Target, a MarR family winged helix-turn-helix transcriptional regulator from Bacillaceae: MSQDADMNVYEQLLISLKKVHRSSVDVMKQNAQELSPGQLFLLFMIYEHGKMKMTDIAHYFGITPGAATGIADKLEKQALIERGRDANDRRMVVISLSDKGLAYVLNQKKAHVKVFESIFGQFSEEELAATVHSLNKIYHALDQYQAEHSSD

Starting binder, a 65-residue minibinder: MKSFDELIEEYAQLARDSGDPEIYEKALETLAQLVMIRQQFDEKNRPAATALIRLFIEEFIEENQ

Computed backbone of the complex, before any changes:
Amino acid sequence: MSQDADMNVYEQLLISLKKVHRSSVDVMKQNAQELSPGQLFLLFMIYEHGKMKMTDIAHYFGITPGAATGIADKLEKQALIERGRDANDRRMVVISLSDKGLAYVLNQKKAHVKVFESIFGQFSEEELAATVHSLNKIYHALDQYQAEHSSD
Amino acid sequence: MKSFDELIEEYAQLARDSGDPEIYEKALETLAQLVMIRQQFDEKNRPAATALIRLFIEEFIEENQ
């Protein structure tokens, strides 16, 4: 028998959540032939923040501003981002998504769902509904805990 | 409790500090997907999504020490 059978139910739950989350992340990783991991991270961070300064990019990557500029240069060559000037400080260069960059990000969001449809399309509707129901209960319990233990 | 941005910065920095380019590249791949996954949640549900992502990041750090 597997070692999982010897753990208490709370340990089993924690390990199962970690395994599912980790596997989901691995499945969602794209074989983007034209984009490196750093380029993908930058593109998605710009989508998250709307606009980013080069110094902020350097901080999120844990690299120098010069290295951050190199990653941005590659995305600009692919027409995925645009450089502009801050409205309040025209000396400050800011990075934002181009129309092509936004379309790429939105297509990636759609692709995540399509991958799940491909993997789980063989599951019965009953199995999927029961699974979603259980996961929602777990999610709400975690959400309630966060609300009760938030910093005052 | 650390914000999502603080978790991203800490994880990227730990991966960079490993001195191993392969670990850093894998960390950036993971971060890209975590940012995108979290963004799919609405603002009400993002704190819970962040809590789940924190558990994942903590596990990854433990496995690579």

The site was a mostly helical surface of the target, comprising a stretch from P37 to H49, a patch from H59 to I63, and residues from V105 to H112, with Y139 also nearby. The starting binder had no reliable modeled position on the target. All structures and effects on binding were computed, and none has been tested by experiment.

Each step was compared with its parent, the best design up to that point.

## Step 1: E29P and K44G

The E29P/K44G variant was predicted to bind less avidly than the parent. Neither design docked convincingly, so contacts could not explain the difference. Proline at binder position 29 in helix 2 and glycine at 44 in helix 3 may have destabilized their helices. Both were discarded.

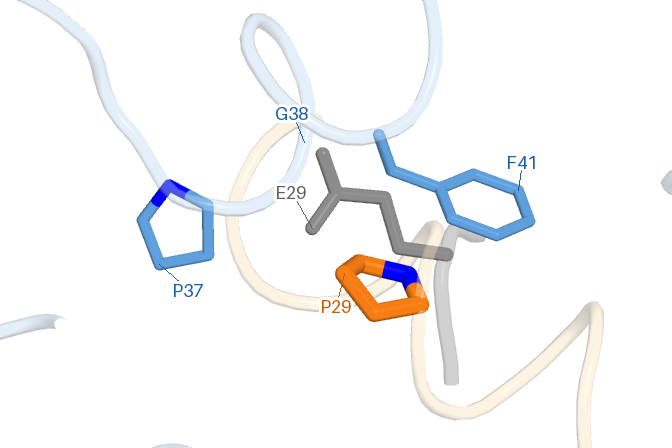
E29P near target P37, G38 and F41, with the old binder laid onto the new pose (old side chain gray, new one orange, target residues blue). In every panel, a dashed line is a polar contact in that particular model; the description keeps to bonds found in a majority of the models.

## Step 2: Q40L

The Q40L variant probably bound better, according to the model. A defined complex appeared, in which the new leucine in binder helix 2 lay against target K109, H112 and F116. Unlike glutamine, leucine has no polar tip to satisfy, which likely suited it to these rings and the lysine's hydrocarbon stem. This variant became the parent.

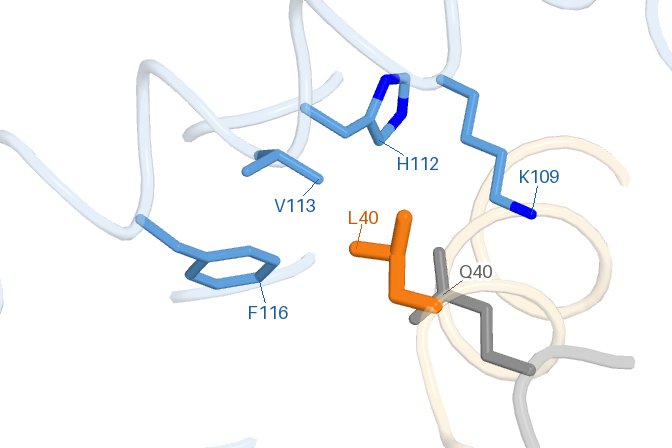
Q40L beside target K109, H112, V113 and F116.

## Step 3: E9V and M36F

The E9V/M36F form was expected to perform on a par with the parent. In binder helix 1, valine met target H59 and Y60 just as glutamate had. In helix 2, phenylalanine kept methionine's contacts with target F44, K109 and H112 and added Q108, while binder Q33 lost its hydrogen bond to H112. Both positions appeared to have some latitude, but the parent was retained.

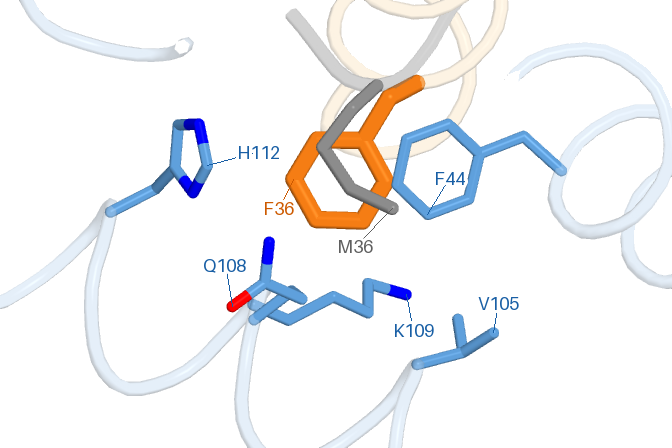
M36F among target F44, Q108, K109 and H112.

## Step 4: R38K, A48I and E59A

The computed effect of R38K, A48I and E59A was strongly unfavorable. In the parent, binder R38 in helix 2 formed a salt bridge with target E48. In helix 3, A48 touched target Y139 and E59 paired with target K18. The variant had no dependable placement, perhaps through crowding by isoleucine or disrupted charge pairing, and was dropped.

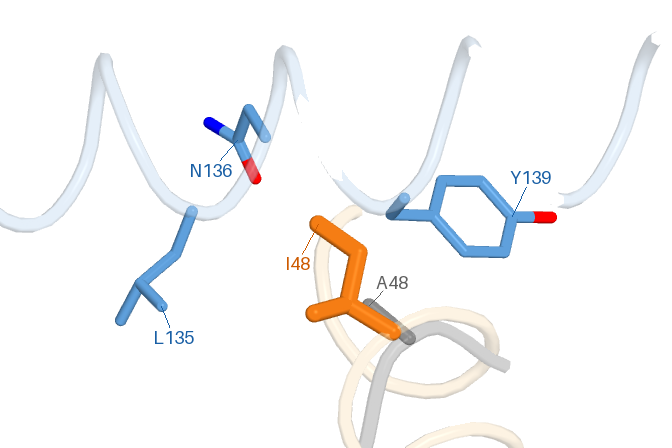
A48I near target L135, N136 and Y139.

## Step 5: M1F, Y24R and L28V

The M1F/Y24R/L28V variant was predicted to bind far less avidly than the parent. The binder's terminal M1 had only grazed the target. In helix 2, however, Y24 had hydrogen-bonded to the backbone of target F61, and L28 had nestled among target P37, F41 and F61. Altering both neighbors plausibly undid that fit, as no clear binding mode survived. None was kept.

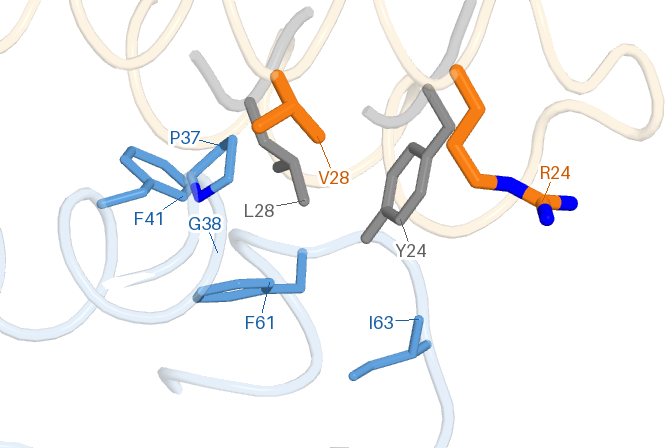
L28V and Y24R near target P37, F41 and F61, with the variant laid onto the earlier design's pose.

## Step 6: E29D, L40P and A48E

With E29D, L40P and A48E, binding was probably much worse in the model. Binder E29 had touched target K29 and P37, and binder A48 had touched target Y139. Proline removed the leucine introduced in step 2 and could have distorted helix 2, making it a likely suspect, though it was not tested alone. The complex became uncertain, and the parent stayed.

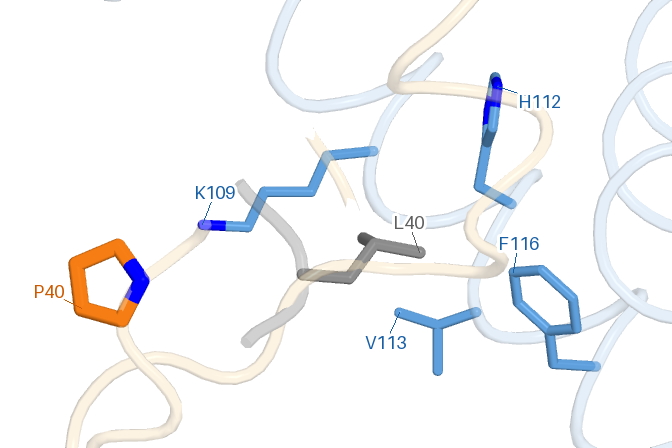
L40P near target K109, H112 and F116, with the variant laid onto the earlier design's pose.

## Step 7: V35T

The V35T form was expected to perform far worse than the parent. Binder V35, in helix 2, had sat against target F41, F44 and M45, and with threonine the binder no longer docked reliably. This was an instructive rejection, because threonine has nearly the shape of valine but exchanges a methyl for a hydroxyl. The likely cost was burying that polar group among hydrophobic side chains.

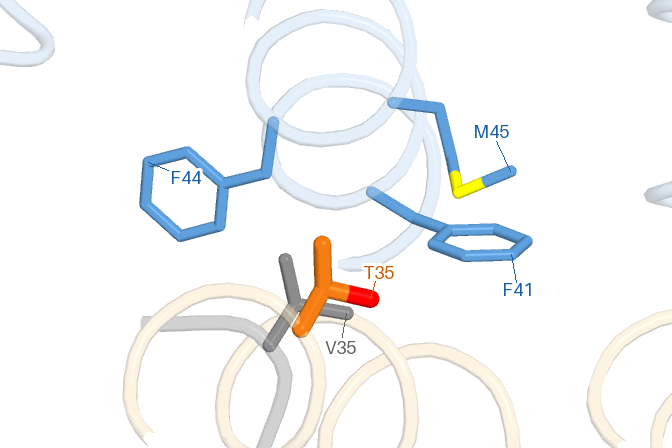
V35T against target F41, F44 and M45.

## Step 8: D5W, L31F and L34R

Together, D5W, L31F and L34R were strongly unfavorable for predicted binding. Binder D5, in helix 1, had hydrogen-bonded to target H49 and Y60. In helix 2, L31 had rested on target F41 and L34 on target H21. All three side chains grew, and tryptophan could not accept hydrogen bonds as aspartate had. Either effect might explain why the variant found no settled position. It was set aside.

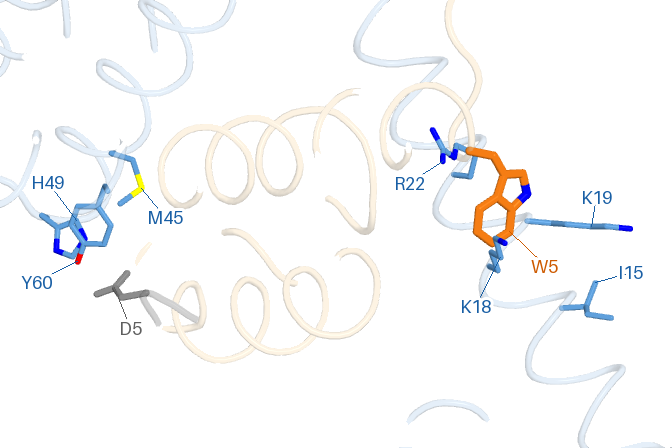
D5W near target M45, H49 and Y60, with the variant laid onto the earlier design's pose.

## Step 9: A32Y, R54L and E63W

The A32Y/R54L/E63W variant was computed to bind far less avidly than the parent. Binder A32, in helix 2, had fitted against target L40, F41 and F44, probably leaving little room for tyrosine. In helix 3, R54 had only brushed target Q146, but E63 had formed salt bridges with target K18 and R22 that tryptophan could not make. No trustworthy complex remained, and the parent was unchanged.

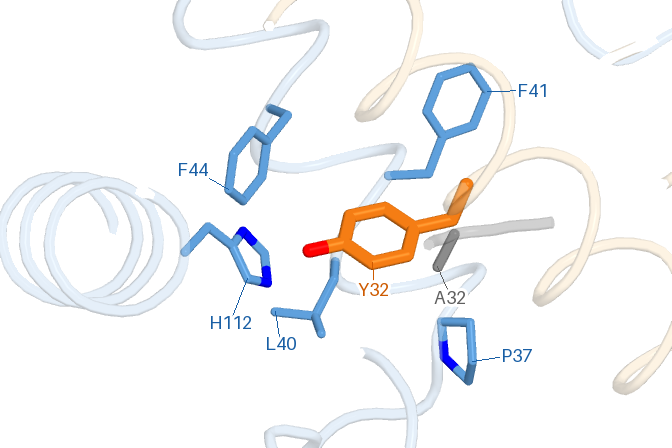
A32Y beside target L40, F41 and F44.

## Step 10: D5V, A12W and E25W

The D5V/A12W/E25W variant probably bound much worse, by the model's estimate, and lacked a well-defined placement. Valine could not reproduce the hydrogen bonds from binder D5 to target H49 and Y60. Tryptophans added considerable bulk where binder A12, in helix 1, had met target F61 and binder E25, in helix 2, had met target P37. The causes could not be separated, and all three were rejected.

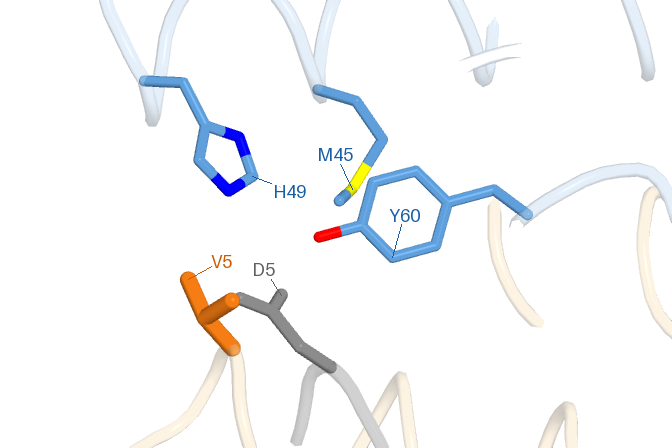
D5V near target M45, H49 and Y60.

## Step 11: I8V

The I8V form was predicted to perform worse than the parent. In binder helix 1, valine still reached target F41 and M45, as isoleucine had, but with one less carbon it presumably filled the space less well. Elsewhere, binder E63 lost its salt bridge to target K18, and binder Q33 gained contact with target K29. Isoleucine was retained.

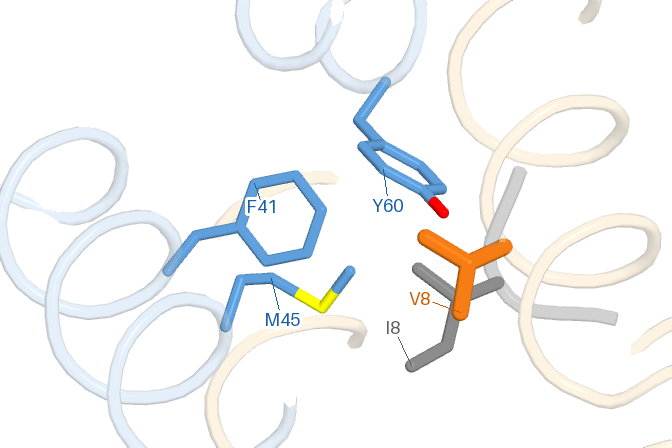
I8V beside target F41, M45 and Y60.

## Step 12: A12S and F41Y

The modeled effect of A12S with F41Y was strongly unfavorable. Binder A12 had lain against target F61, whereas binder F41, in the loop after helix 2, had no lasting contact with the target. Each replacement added only a hydroxyl, yet the binder's position became uncertain. The contacts did not reveal why, and the pair was discarded.

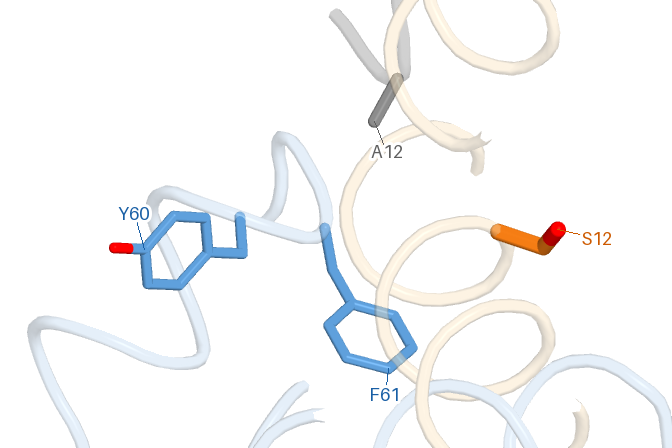
A12S near target Y60 and F61, with the variant laid onto the earlier design's pose.

## Step 13: L34K and F56V

The L34K/F56V variant was expected to bind far less avidly than the parent. Binder L34 in helix 2 and F56 in helix 3 had both leaned on target H21. Making one charged and the other smaller may have weakened that patch or the packing between the binder's own helices. The variant did not dock convincingly and was dropped.

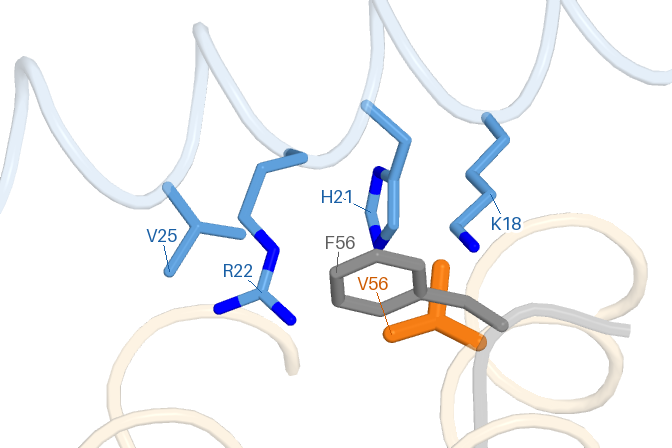
F56V near target K18, H21, R22 and V25, with the variant laid onto the earlier design's pose.

## Step 14: L34V and M36E

With L34V and M36E, the model indicated that binding was probably much worse. Valine shortened the binder side chain facing target H21. Glutamate placed a charge where methionine had covered target F44, K109 and H112. Since phenylalanine had been tolerated there in step 3, position 36 may have needed nonpolar character, though L34V could also have contributed. The docking became unreliable, and the parent stood.

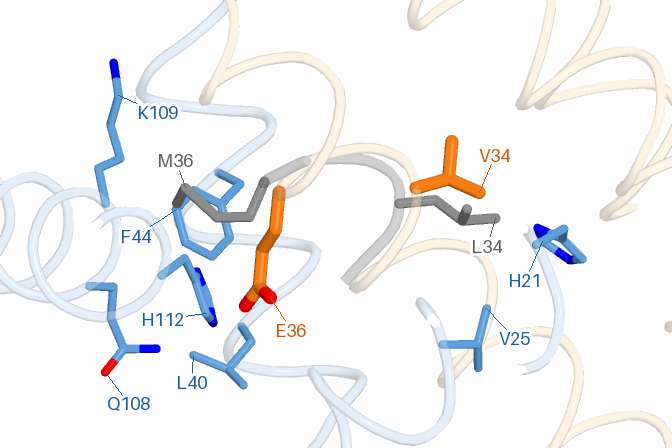
M36E and L34V near target H21, F44, K109 and H112.

## Step 15: E9V, A12S and Q39A

The E9V/A12S/Q39A form was predicted to perform far better than the parent. Binder V9 preserved the contacts with target H59 and Y60. Binder S12 still touched target F61 and added a hydrogen bond to the backbone of target Y60. In helix 2, Q39A gave up packing on target Y47 and a hydrogen bond to target E48, while binder R46 gained a salt bridge to E48.

A small side chain with a satisfied hydroxyl plausibly suited position 12, although no single replacement could be credited. Serine's presence here also suggested that the loss in step 12 arose from F41Y or from that combination. All three were carried forward in the new parent.

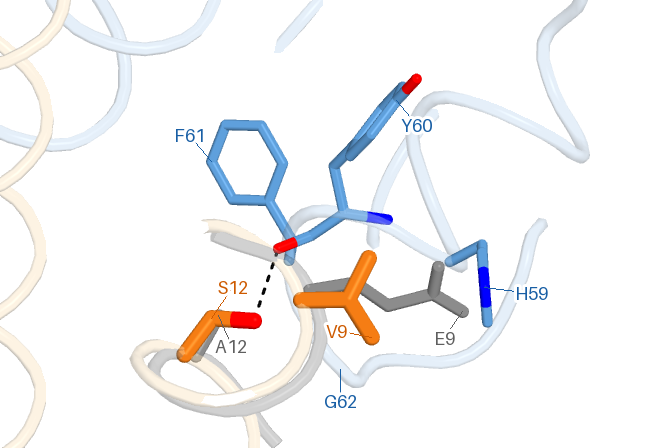
A12S and E9V beside target H59, Y60, F61 and G62.

## Step 16: S12V, V35M and P47D

The computed effect of S12V, V35M and P47D was strongly unfavorable. Binder V12 still touched target F61 but lost the hydrogen bond to the target Y60 backbone. Binder M35 kept valine's partners and extended to target E48, while its neighbor A32 lost contact with target F44, perhaps pushed away by the longer side chain. In helix 3, D47 only skimmed target Y139, on which proline had rested. None was adopted.

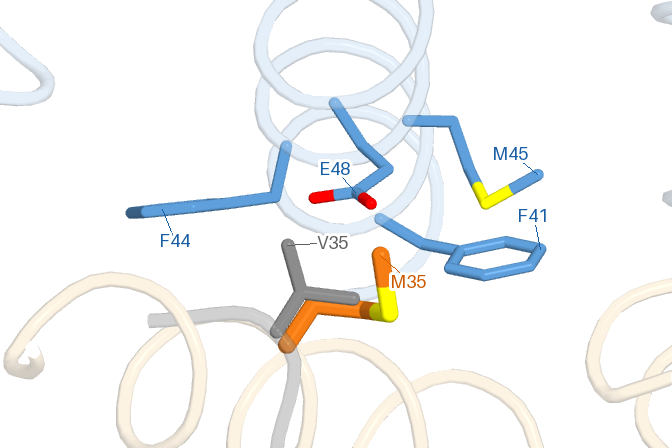
V35M among target F41, F44, M45 and E48.

## Step 17: R38Y and K44D

The R38Y/K44D variant was predicted to bind more avidly than the parent. Binder Y38 lay against target E48 in place of arginine's salt bridge, and binder position 44 had no persistent target contact before or after. Nearby, binder A39 settled onto target Y47 and E48, and binder L40 reached target F44, although a few other helix 2 contacts were lost. The end of that helix may have seated better, through either replacement. This variant became the parent.

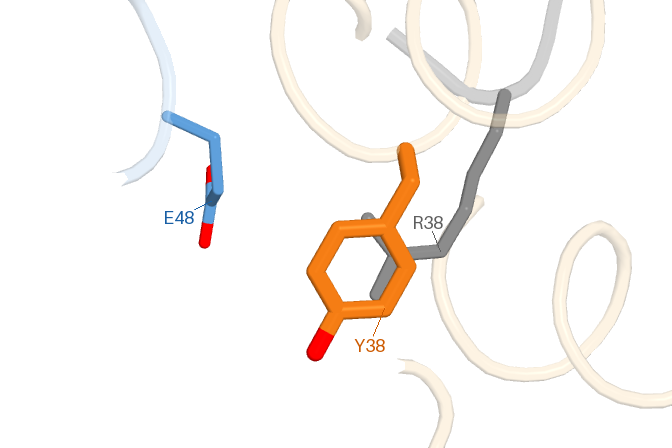
R38Y beside target E48.

## Step 18: R16A, L55I and E59K

The R16A/L55I/E59K variant probably bound much worse, as modeled. Binder R16, in helix 1, had rested on target I63, whereas alanine only grazed target G62. In helix 3, neither L55 nor E59 had a stable target contact in this parent, though E59K may have brought repulsion from target K18 and R22. Binder I8, A39 and L40 also lost packing, suggesting a wider shift. The parent was kept.

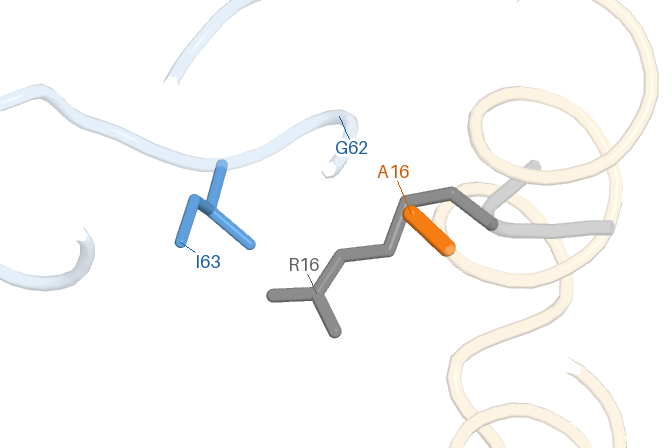
R16A near target G62 and I63.

## The resulting design

The best design came from step 17 and carried E9V, A12S, R38Y, Q39A, Q40L and K44D. Its modeled interface was well defined, and its predicted binding was far better than that of the starting binder.

Final binder: MKSFDELIVEYSQLARDSGDPEIYEKALETLAQLVMIYALFDEDNRPAATALIRLFIEEFIEENQ

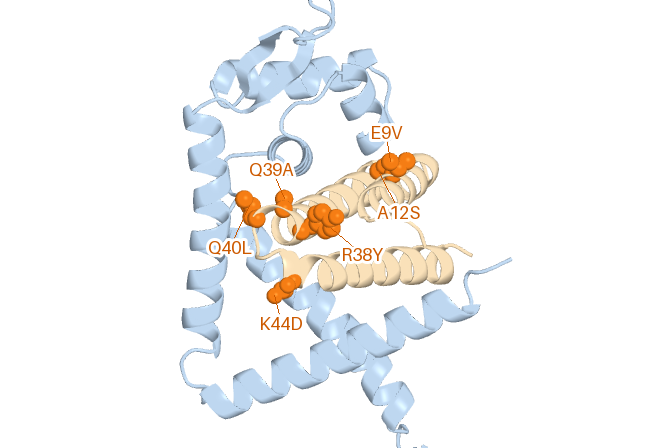
The whole final complex, with the target pale blue, the binder pale orange and side chains that differ from the start as orange spheres.

## What the target wanted

The predictions favored a nonpolar face over target F41, F44 and M45, supplied by binder I8, L28, L31, A32, V35 and M36, with a small residue at 32. Binder L40 extended that face, finally resting on target F44, Y47, V105 and K109. Single replacements gave the firmest evidence, favoring leucine over glutamine at 40, valine over threonine at 35, and isoleucine over valine at 8.

Around this face, the favored design had hydrogen bonds from binder D5 and S12 to target Y60 and from binder Y24 to the target F61 backbone. Binder R16 covered target I63, and binder Y38, A39 and R46 met target E48 through packing and a salt bridge. These preferences were less certain, because they rested on modeled contacts and combined replacements.

The predictions argued against polarity at binder position 35 and a shorter side chain at 8. More tentatively, they disfavored large rings at 5, 12 and 32, charge at 34 or 36, and proline in helix 2.